Biochemist: The target is a bacterial DUF3859 domain-containing protein, and the binder is a nanobody.

Target sequence: MAKKKPDVSMHSHGLYDGWDRESKDLPNLVKITTEIETALDVEFGYILRIRNARNSKITFRIEHPPFKGPGGGIAPPFVGELYVKTNDFRFFLGDTIWAPVEDKRGEWRLITWLDGEKVADKTLTMV

Starting nanobody sequence: QVQLVESGGGLVQPGRSLRLSCAASGYSLEFFDVAWYRQAPGKQRELVASIYVSGSTDYADSVKGRFTISRDNGKNTVYLQMNSLKPEDTAVYYCNVPGTGYWGQGTQVTVSS

Predicted starting complex, target first:
């Protein structure tokens, strides 16, 4: 009984519509781009399509410009992990710009691993 | 793909307390950084508190000493304990998992006499 191999592809990247506060759906792509204007409430990132990998572990890291956390020290990279829920799974990694806007400008490197194997490593520039 | 549900908001008098909850279904919050934001009418959304996977916490100056963020992994819930509430704390409060784009619908907190 052969299992299908996991398959990961980048479905989209760039600028997304981040205004749906009540939805558990993925954000809608507005524009494929690696350069996004830095403005309040702009949502950016990528969506991966992950097939044949139910119960595999996703880990991620976002390396961001050295902006401050709420208490004024330099915020650490964003990290997290979750499990793939279905054999045709879509995963958004990204963020939405908050105030102050200026210290969010720069390079954001979005990295995703599946069971320890790097499957995406994309840099988006907030200009 | 992920659902966050905020609860615990309400109308209270200045000086009183509220405890907000952020509950998740479909995944374990213990493996994520979690943040509370708030947005008052006509104002920009602001970050008020964070709890990191490490267990470290961080607070905006406007709430430091009055608000406490905490995590109960047994209940898969992150809390925001808000003491000594002021009219300036009136806002919709949202929890968010940074880096995922997941937001709840928010819970209204109104502080007035």
């Amino acid at each position: 009984m052969a299992k299908k191999k996991p398959d990961v592809s980048m479905h989209s990247h760039g600028l997304y519509d981040g205004w749906d506060r009540e939805s558990k759906d993925l954000p809608n792509l507005v524009k494929i781009t690696t350069e996004i204007e830095t403005a309040l409430d702009v949502e950016f990132g990528y969506i991966l399509r992950i097939r044949n990998a139910r119960n595999s572990k996703i880990t991620f890291r976002i390396e961001h410009p050295p902006f401050k956390g709420p208490g004024g020290g330099i915020a650490p990279p964003f990290v997290g992990e979750l499990y793939v829920k279905t054999n045709d799974f879509r995963f958004f990694l990204g963020d939405t710009i908050w105030a102050p806007v200026e210290d969010k400008r720069g390079e954001w490197r979005l990295i995703t691993w599946l069971d320890g194997e790097k499957v995406a490593d994309k840099t988006l520039t907030m200009v | 793909q992920v659902q966050l549900v905020e609860s615990g908001g309400g109308l209270v008098q200045p000086g009183r307390s509220l405890r907000l909850s952020c509950a998740a279904s479909g995944y374990s919050l213990e493996f994520f950084d979690v943040a509370w934001y708030r947005q008052a009418p006509g104002k920009q959304r602001e970050l008020v508190a964070s709890i990191y996977v490490s267990g470290s916490t961080d607070y905006a100056d406007s709430v430091k000493g009055r608000f406490t963020i905490s995590r109960d992994n047994g209940k898969n819930t992150v809390y925001l304990q808000m003491n000594s509430l002021k009219p300036e704390d009136t806002a919709v409060y949202y929890c968010n998992v940074p880096g995922t784009g997941y937001w709840g619908q928010g819970t209204q907190v109104t502080v007035s006499s």

Residues are numbered sequentially along each chain. Everything said here about structure or binding comes from computational prediction, not from measurement.

Biochemist: The first variant carries two mutations: arginine in place of Phe32 in CDR1, and isoleucine in place of Gly99 in CDR3. Phe32 lies against the target's Phe60, Gly80, Glu81 and Leu82, while Gly99 forms a backbone-to-backbone hydrogen bond with the target's Gly94. What happens?

Structural biologist: The variant ranks worse, so the starting design remains the incumbent. The model finds no reliable placement for either new residue. A charged arginine probably suits the neighborhood of Phe60 and Leu82 poorly, but the two mutations can't be separated.

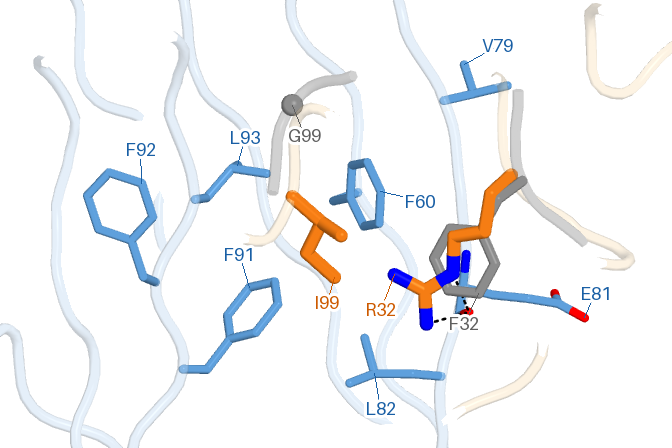
Arginine in place of Phe32 and isoleucine in place of Gly99, with the old side chains gray, the new ones orange, and the target's Phe60, Val79, Glu81, Leu82, Phe91, Phe92 and Leu93 blue. In every panel, a dashed line is a polar contact in that particular model; the text follows the consensus of the predictions, so the two can differ.

Biochemist: Next, lysine in place of Pro98 in CDR3. The proline rests on the target's Phe78. Does a long, charged side chain belong there?

Structural biologist: It is favored by the calculation, and the lysine variant becomes the incumbent. Lys98 keeps the contact with Phe78 and adds a salt bridge to the target's Asp95. The likely reason is charge: proline could offer that acid nothing.

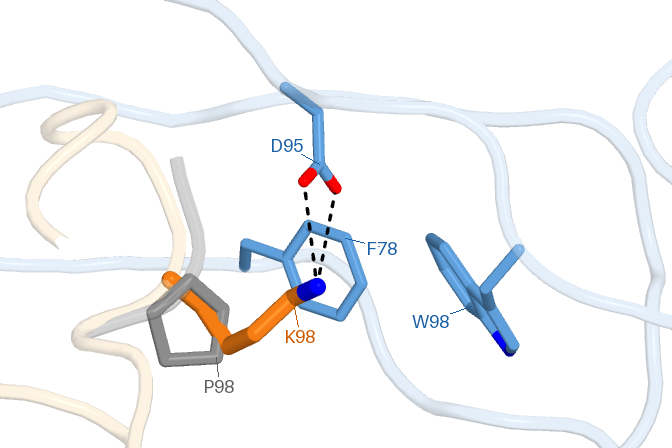
Lysine in place of Pro98, shown with the target's Phe78, Asp95 and Trp98.

Biochemist: Now two neighbors in CDR1: arginine in place of Glu30, and asparagine in place of Phe31. Glu30 has no steady contact with the target; Phe31 sits against the target's Glu81.

Structural biologist: Together they are predicted to stabilize the complex, and both are carried forward. Arg30 still has no steady contact. Asn31 stays against Glu81 and gains a backbone-to-backbone hydrogen bond with it. In CDR3, the backbone of Thr100 now bonds to the target's Trp19 and Gly94, and that of Gly101 to Thr96. A polar residue plausibly suits Glu81 better than phenylalanine does, though the pair shares the credit.

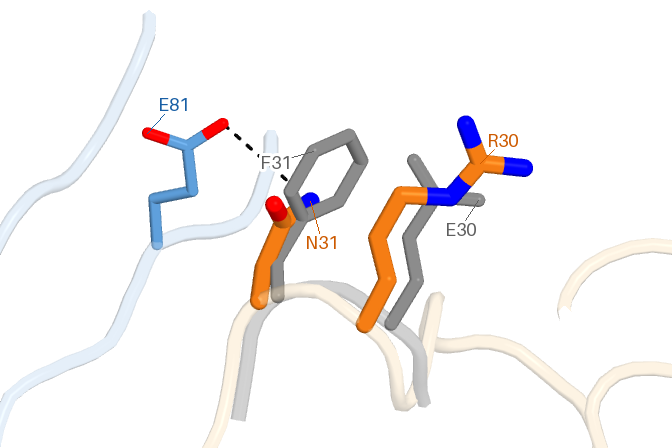
Asparagine in place of Phe31 and arginine in place of Glu30, shown with the target's Glu81.

Biochemist: Two of the new residues change again: aspartate in place of Asn31, and arginine in place of Lys98. Asn31 has its contacts with Glu81, and Lys98 touches the target's Phe78 and Trp98 while pairing with Asp95.

Structural biologist: The predicted effect is negative, and the incumbent stays. Arg98 reproduces all the lysine's contacts. Asp31 keeps the backbone bond but brings a second negative charge close to Glu81, and repulsion there is a reasonable suspicion. Backbone hydrogen bonds from Thr100 to Trp19 and from the binder's Trp103 to the target's Arg21 also disappear. The variant doesn't show which mutation costs more.

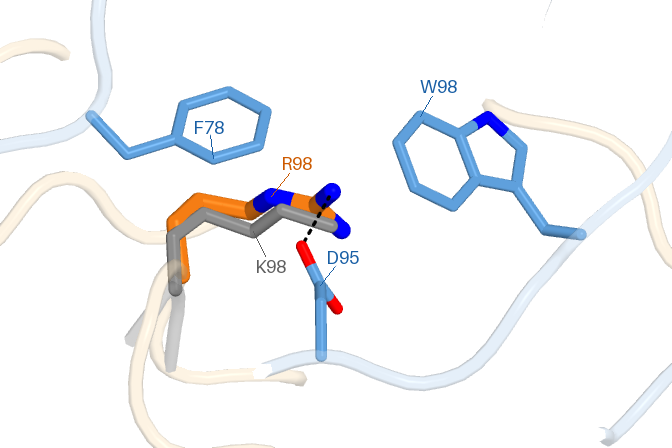
Arginine in place of Lys98, shown with the target's Phe78, Asp95 and Trp98.

Biochemist: Glutamate in place of Asp58, in CDR2, keeps the charge and adds length. Asp58 touches the target's Pro70, and its side chain hydrogen-bonds to the backbone of Gly71.

Structural biologist: This one is strongly disfavored by the calculation and isn't kept. Glu58 still meets Pro70 but loses the bond to Gly71. Both of Thr100's backbone hydrogen bonds vanish too, along with Phe32's contact with Leu82. The extra length probably misplaces the acid, so charge alone isn't enough.

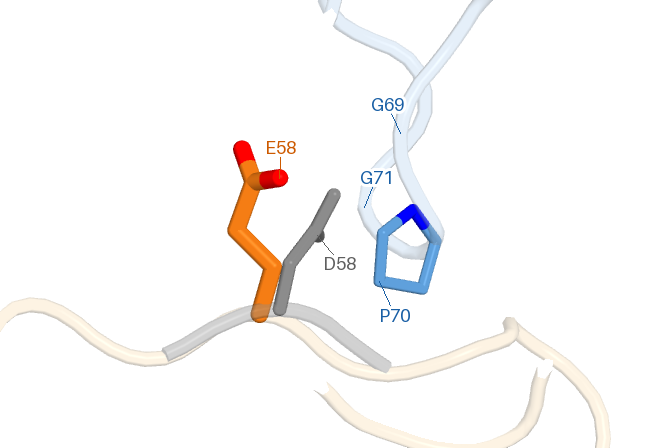
Glutamate in place of Asp58, shown with the target's Gly69, Pro70 and Gly71.

Biochemist: Then a double: arginine in place of Asn31, and alanine in place of Val53 in CDR2. Asn31 is bonded to Glu81, and Val53 nestles against the target's Val79. Could arginine exploit that acid?

Structural biologist: The variant ranks far worse, leaving the incumbent in place. Neither new residue settles into a dependable position, so no new contacts can be read. Alanine is smaller than valine and may fill the space beside Val79 less well, but the loss can't be divided between the two.

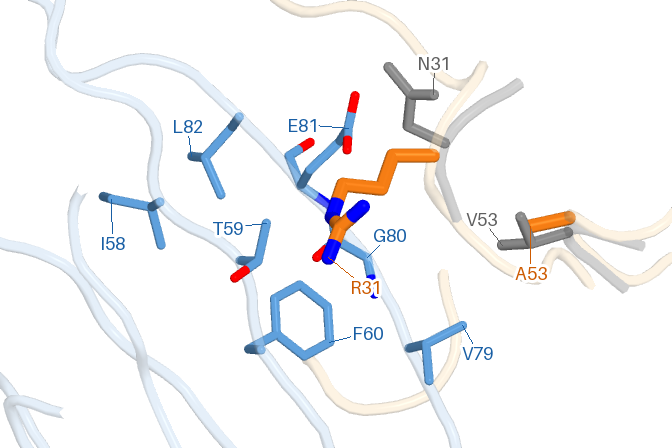
Arginine in place of Asn31 and alanine in place of Val53, laid onto the incumbent's pose, with the target's Ile58, Thr59, Phe60, Val79, Gly80, Glu81 and Leu82.

Biochemist: Histidine in place of Asn31 tests that position alone. The asparagine touches Glu81 and shares a backbone-to-backbone hydrogen bond with it.

Structural biologist: Histidine is predicted to be highly deleterious, and Asn31 is retained. The modelled placement is too uncertain to interpret, and the contacts don't explain why a ring that could approach an acid does so badly.

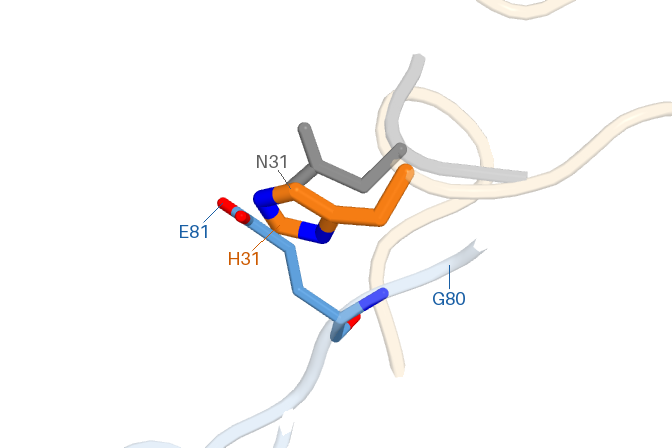
Histidine in place of Asn31, laid onto the incumbent's pose, with the target's Gly80 and Glu81.

Biochemist: Methionine in place of Lys98 keeps a long side chain but drops the charge. The lysine contacts Phe78 and Trp98 and forms the salt bridge with Asp95.

Structural biologist: The mutation is predicted to destabilize the complex severely, so Lys98 stays. Methionine finds no trustworthy position. It cannot pair with Asp95, and that missing charge is the likeliest cause.

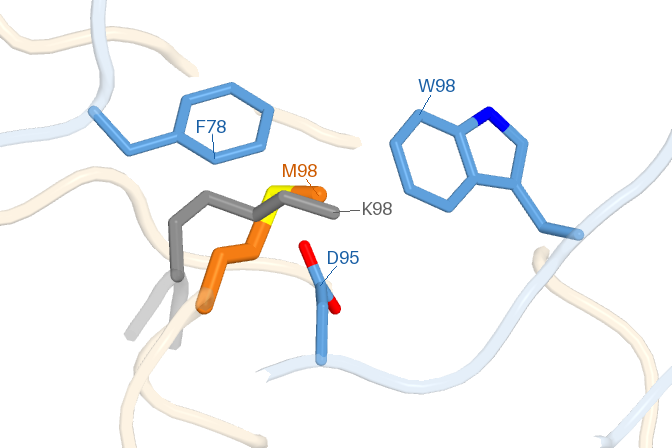
Methionine in place of Lys98, shown with the target's Phe78, Asp95 and Trp98.

Biochemist: Two serines come next, in place of Asp33 in CDR1 and Thr100 in CDR3. Asp33 only grazes the target's Pro77, Phe78 and Val79. Thr100 has backbone hydrogen bonds to Trp19 and Gly94.

Structural biologist: The pair ranks far worse, and neither serine is kept. The whole pose shifts: Ser33 still grazes Phe78 and Val79, while Ser100 has only slight contact with the target's Phe92 and Gly94. Asn31 loses its backbone bond to Glu81. Serine is smaller than threonine and may hold the loop less firmly, but this variant doesn't isolate either change.

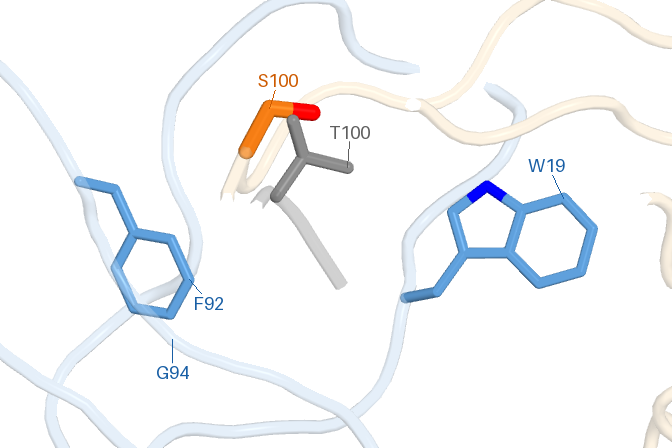
Serine in place of Thr100, shown with the target's Trp19, Phe92 and Gly94.

Biochemist: What about arginine in place of both Tyr52 and Tyr59, in and beside CDR2? Tyr52 lies on the target's Pro76, and Tyr59 makes a backbone-to-backbone hydrogen bond with Gly71.

Structural biologist: The predicted effect is strongly negative; both tyrosines remain. Neither arginine has a well-defined place. Losing an aromatic ring beside Pro76 may hurt, but the double change leaves each tyrosine's share unknown.

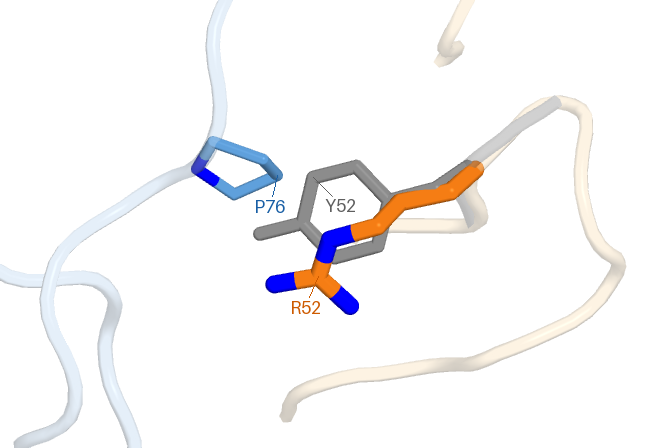
Arginine in place of Tyr52, laid onto the incumbent's pose, with the target's Pro76.

Biochemist: Alanine in place of Gly101, in CDR3, adds just one methyl group. The glycine's backbone hydrogen-bonds to the target's Thr96.

Structural biologist: Even so, it is predicted to be severely deleterious, and the glycine stays. The pose moves, Ala101 has no steady contact, and the salt bridge between Lys98 and Asp95 is lost, as is Thr100's bond to Trp19. Glycine probably matters here because it has no side chain to crowd or stiffen the loop.

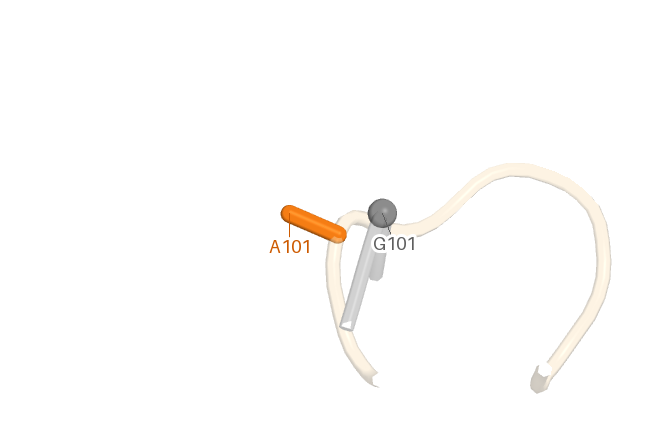
Alanine in place of Gly101, with the old binder laid onto the new pose and no target residue close enough to be drawn.

Biochemist: Another double: tryptophan in place of Asn31, and glycine in place of Asp58. Asn31 is still bonded to Glu81, and Asp58 touches Pro70 and bonds to the backbone of Gly71.

Structural biologist: The variant ranks worse and is set aside. Trp31 preserves both contacts with Glu81, but Gly58 merely brushes Pro70 and Gly71. Asp33 gains a side-chain bond to the backbone of Val79, while Thr100, Gly101 and Trp103 each lose a backbone bond to the target. Glycine has no side chain to replace the aspartate's bond, a probable contributor, though tryptophan may share the blame.

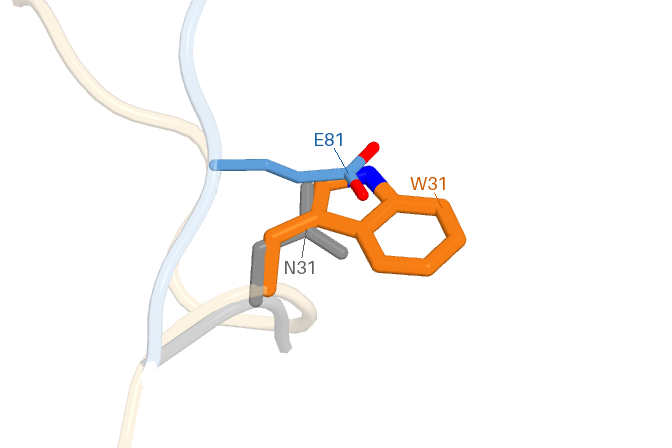
Tryptophan in place of Asn31, shown with the target's Glu81.

Biochemist: Serine in place of Thr100 now comes alone. The threonine's backbone bonds are to Trp19 and Gly94.

Structural biologist: On its own it is heavily disfavored by the calculation, so Thr100 is kept. The serine's placement is unreliable. This shows that the serine at position 100 is enough to do great damage, without clearing the earlier change at Asp33. The missing methyl group is the plain difference, and probably the reason.

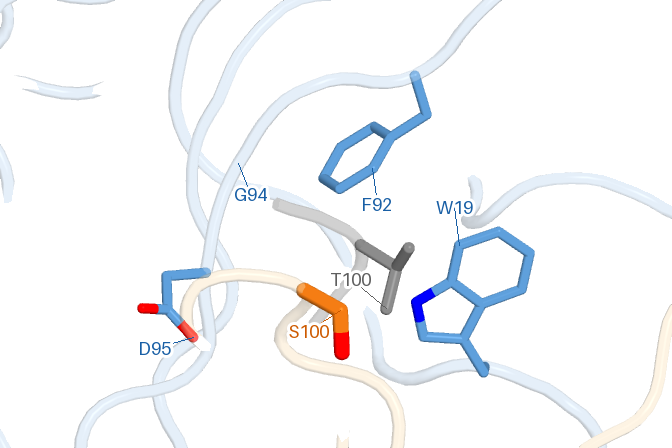
Serine in place of Thr100, laid onto the incumbent's pose, with the target's Trp19, Phe92, Gly94 and Asp95.

Biochemist: Asparagine in place of Tyr102, also in CDR3, trades an aromatic ring for a small amide. The tyrosine rests on Trp19.

Structural biologist: This mutation is predicted to be beneficial, and Asn102 joins the incumbent. It keeps contact with Trp19, and its side chain hydrogen-bonds to the backbone of the target's Ser23. Nearby contacts rearrange: Asp33 gains a side-chain bond to the backbone of Val79, while Asp58 loses its bond to Gly71. The amide's added polar contact is a likely reason for the gain.

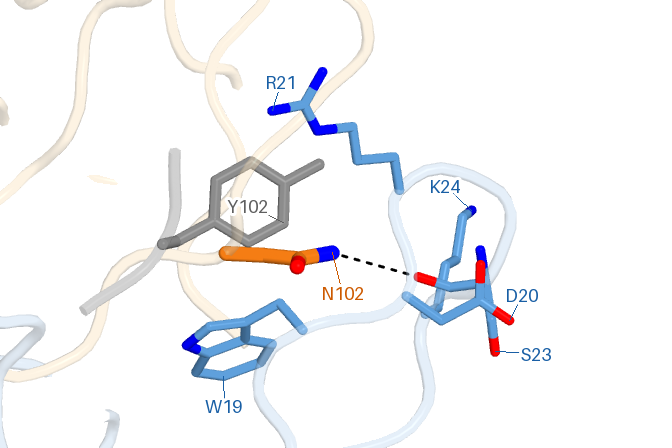
Asparagine in place of Tyr102, shown with the target's Trp19, Asp20, Arg21, Ser23 and Lys24.

Biochemist: Glutamine in place of Asp33 removes a charge. Asp33 now touches Phe78 and bonds to the backbone of Val79.

Structural biologist: The predicted effect is neutral, and the incumbent is unchanged. Gln33 holds on to Phe78 but not the bond to Val79. Tyr52 and Ser56 lose contacts with Pro70, while the binder's Gln1, Gln44 and Leu47 pick up others. These gains and losses may simply offset each other.

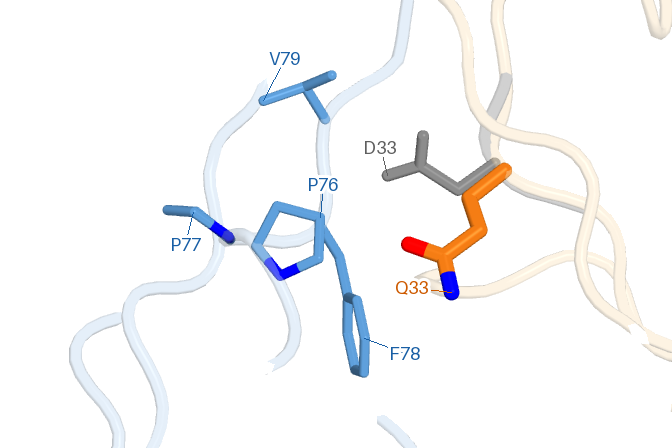
Glutamine in place of Asp33, shown with the target's Pro76, Pro77, Phe78 and Val79.

Biochemist: Does Gly101 accept a polar side chain, asparagine? In this incumbent its backbone hydrogen-bonds to Trp19.

Structural biologist: No: the asparagine variant ranks far worse, and Gly101 remains. Its position cannot be modelled with confidence. As with alanine, the addition of any side chain is the probable problem.

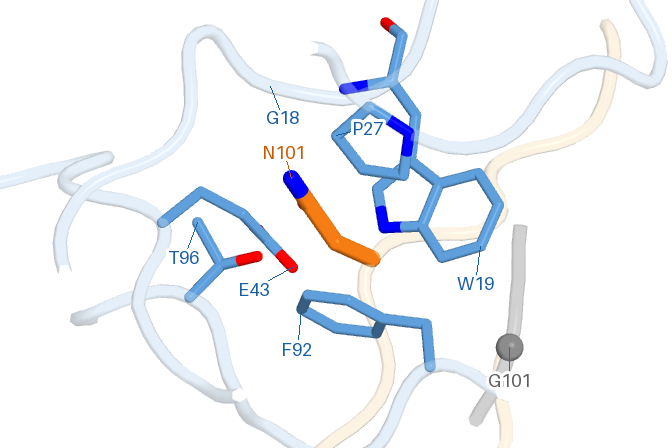
Asparagine in place of Gly101, laid onto the incumbent's pose, with the target's Gly18, Trp19, Pro27, Glu43, Phe92 and Thr96.

Biochemist: Alanine in place of Asp58 strips that side chain back. The aspartate currently touches Gly69 and Pro70 without a hydrogen bond.

Structural biologist: The calculation sees no real difference, so Asp58 stays. Ala58 touches the same two residues, and Gln1 gains a backbone-to-backbone bond with the target's Lys24. With no bond left at Asp58 to lose, little change is plausible.

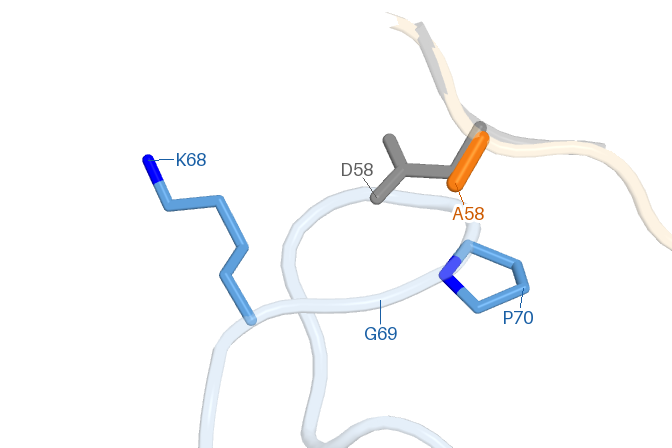
Alanine in place of Asp58, shown with the target's Lys68, Gly69 and Pro70.

Biochemist: Finally, histidine in place of Asp58, starting from the same contacts with Gly69 and Pro70.

Structural biologist: It is predicted to stabilize the complex, and it is carried forward. His58 keeps both contacts, reaches Lys68, and hydrogen-bonds through its side chain to the backbone of Gly69. A larger polar ring probably uses this strip better than aspartate or alanine does. Gln44 and Arg45 also gain contacts with the target's Ala99.

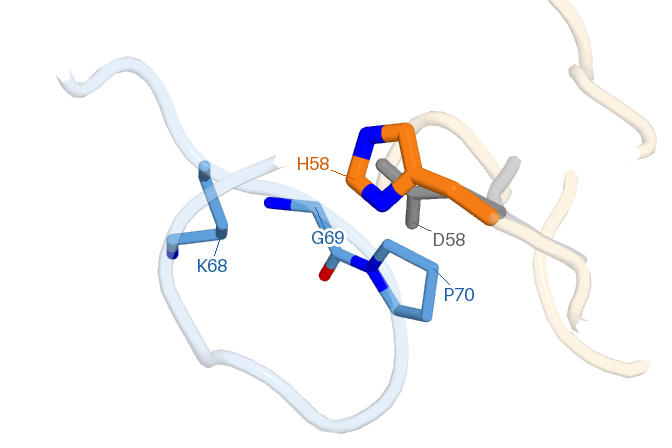
Histidine in place of Asp58, shown with the target's Lys68, Gly69 and Pro70.

Biochemist: So which design is best overall?

Structural biologist: The last one, which ranks far better than the start. It combines Arg30, Asn31, His58, Lys98 and Asn102.

Final nanobody sequence: QVQLVESGGGLVQPGRSLRLSCAASGYSLRNFDVAWYRQAPGKQRELVASIYVSGSTHYADSVKGRFTISRDNGKNTVYLQMNSLKPEDTAVYYCNVKGTGNWGQGTQVTVSS

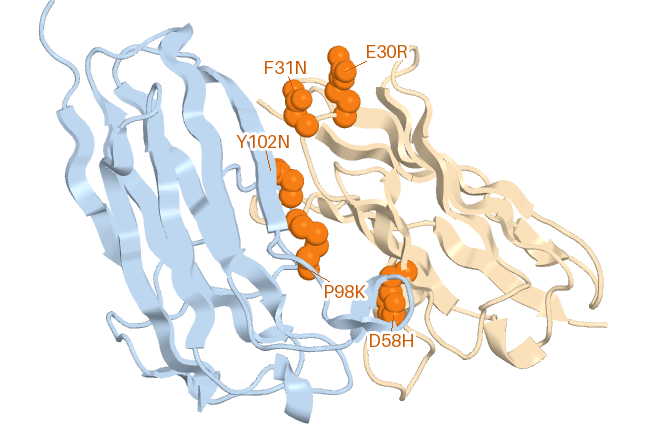
The whole final complex, with the target pale blue, the binder pale orange, and the side chains that differ from the start as orange spheres.

Biochemist: What does this target want from a binder?

Structural biologist: The predictions favor a positive charge at position 98, facing Asp95. Lysine is the best choice tried; arginine makes the same contacts but was tested only alongside Asp31, and uncharged methionine does badly.

CDR3 also needs Thr100 and Gly101 left alone. Serine at 100 is costly by itself, as is either alanine or asparagine at 101. At 102, asparagine is preferred to tyrosine, with contacts to Trp19 and Ser23.

Biochemist: And the other two loops?

Structural biologist: At position 31, beside Glu81, asparagine is the choice to keep. Histidine alone is very unfavorable; aspartate, arginine and tryptophan all appeared in losing pairs, so their own costs are uncertain. Asparagine's advantage over the original phenylalanine is likewise shared with Arg30.

At position 58, along Lys68 to Pro70, histidine is favored. Aspartate and alanine are equivalent in the later design, glutamate is poor in the earlier one, and glycine lost only as part of a pair. Position 33 tolerates glutamine.

Phe32 against Phe60 and Leu82, Val53 against Val79, and Tyr52 near Pro70, Pro76 and Phe78 look like greasy or aromatic anchors worth keeping. That advice is more tentative, because each was replaced only together with another residue.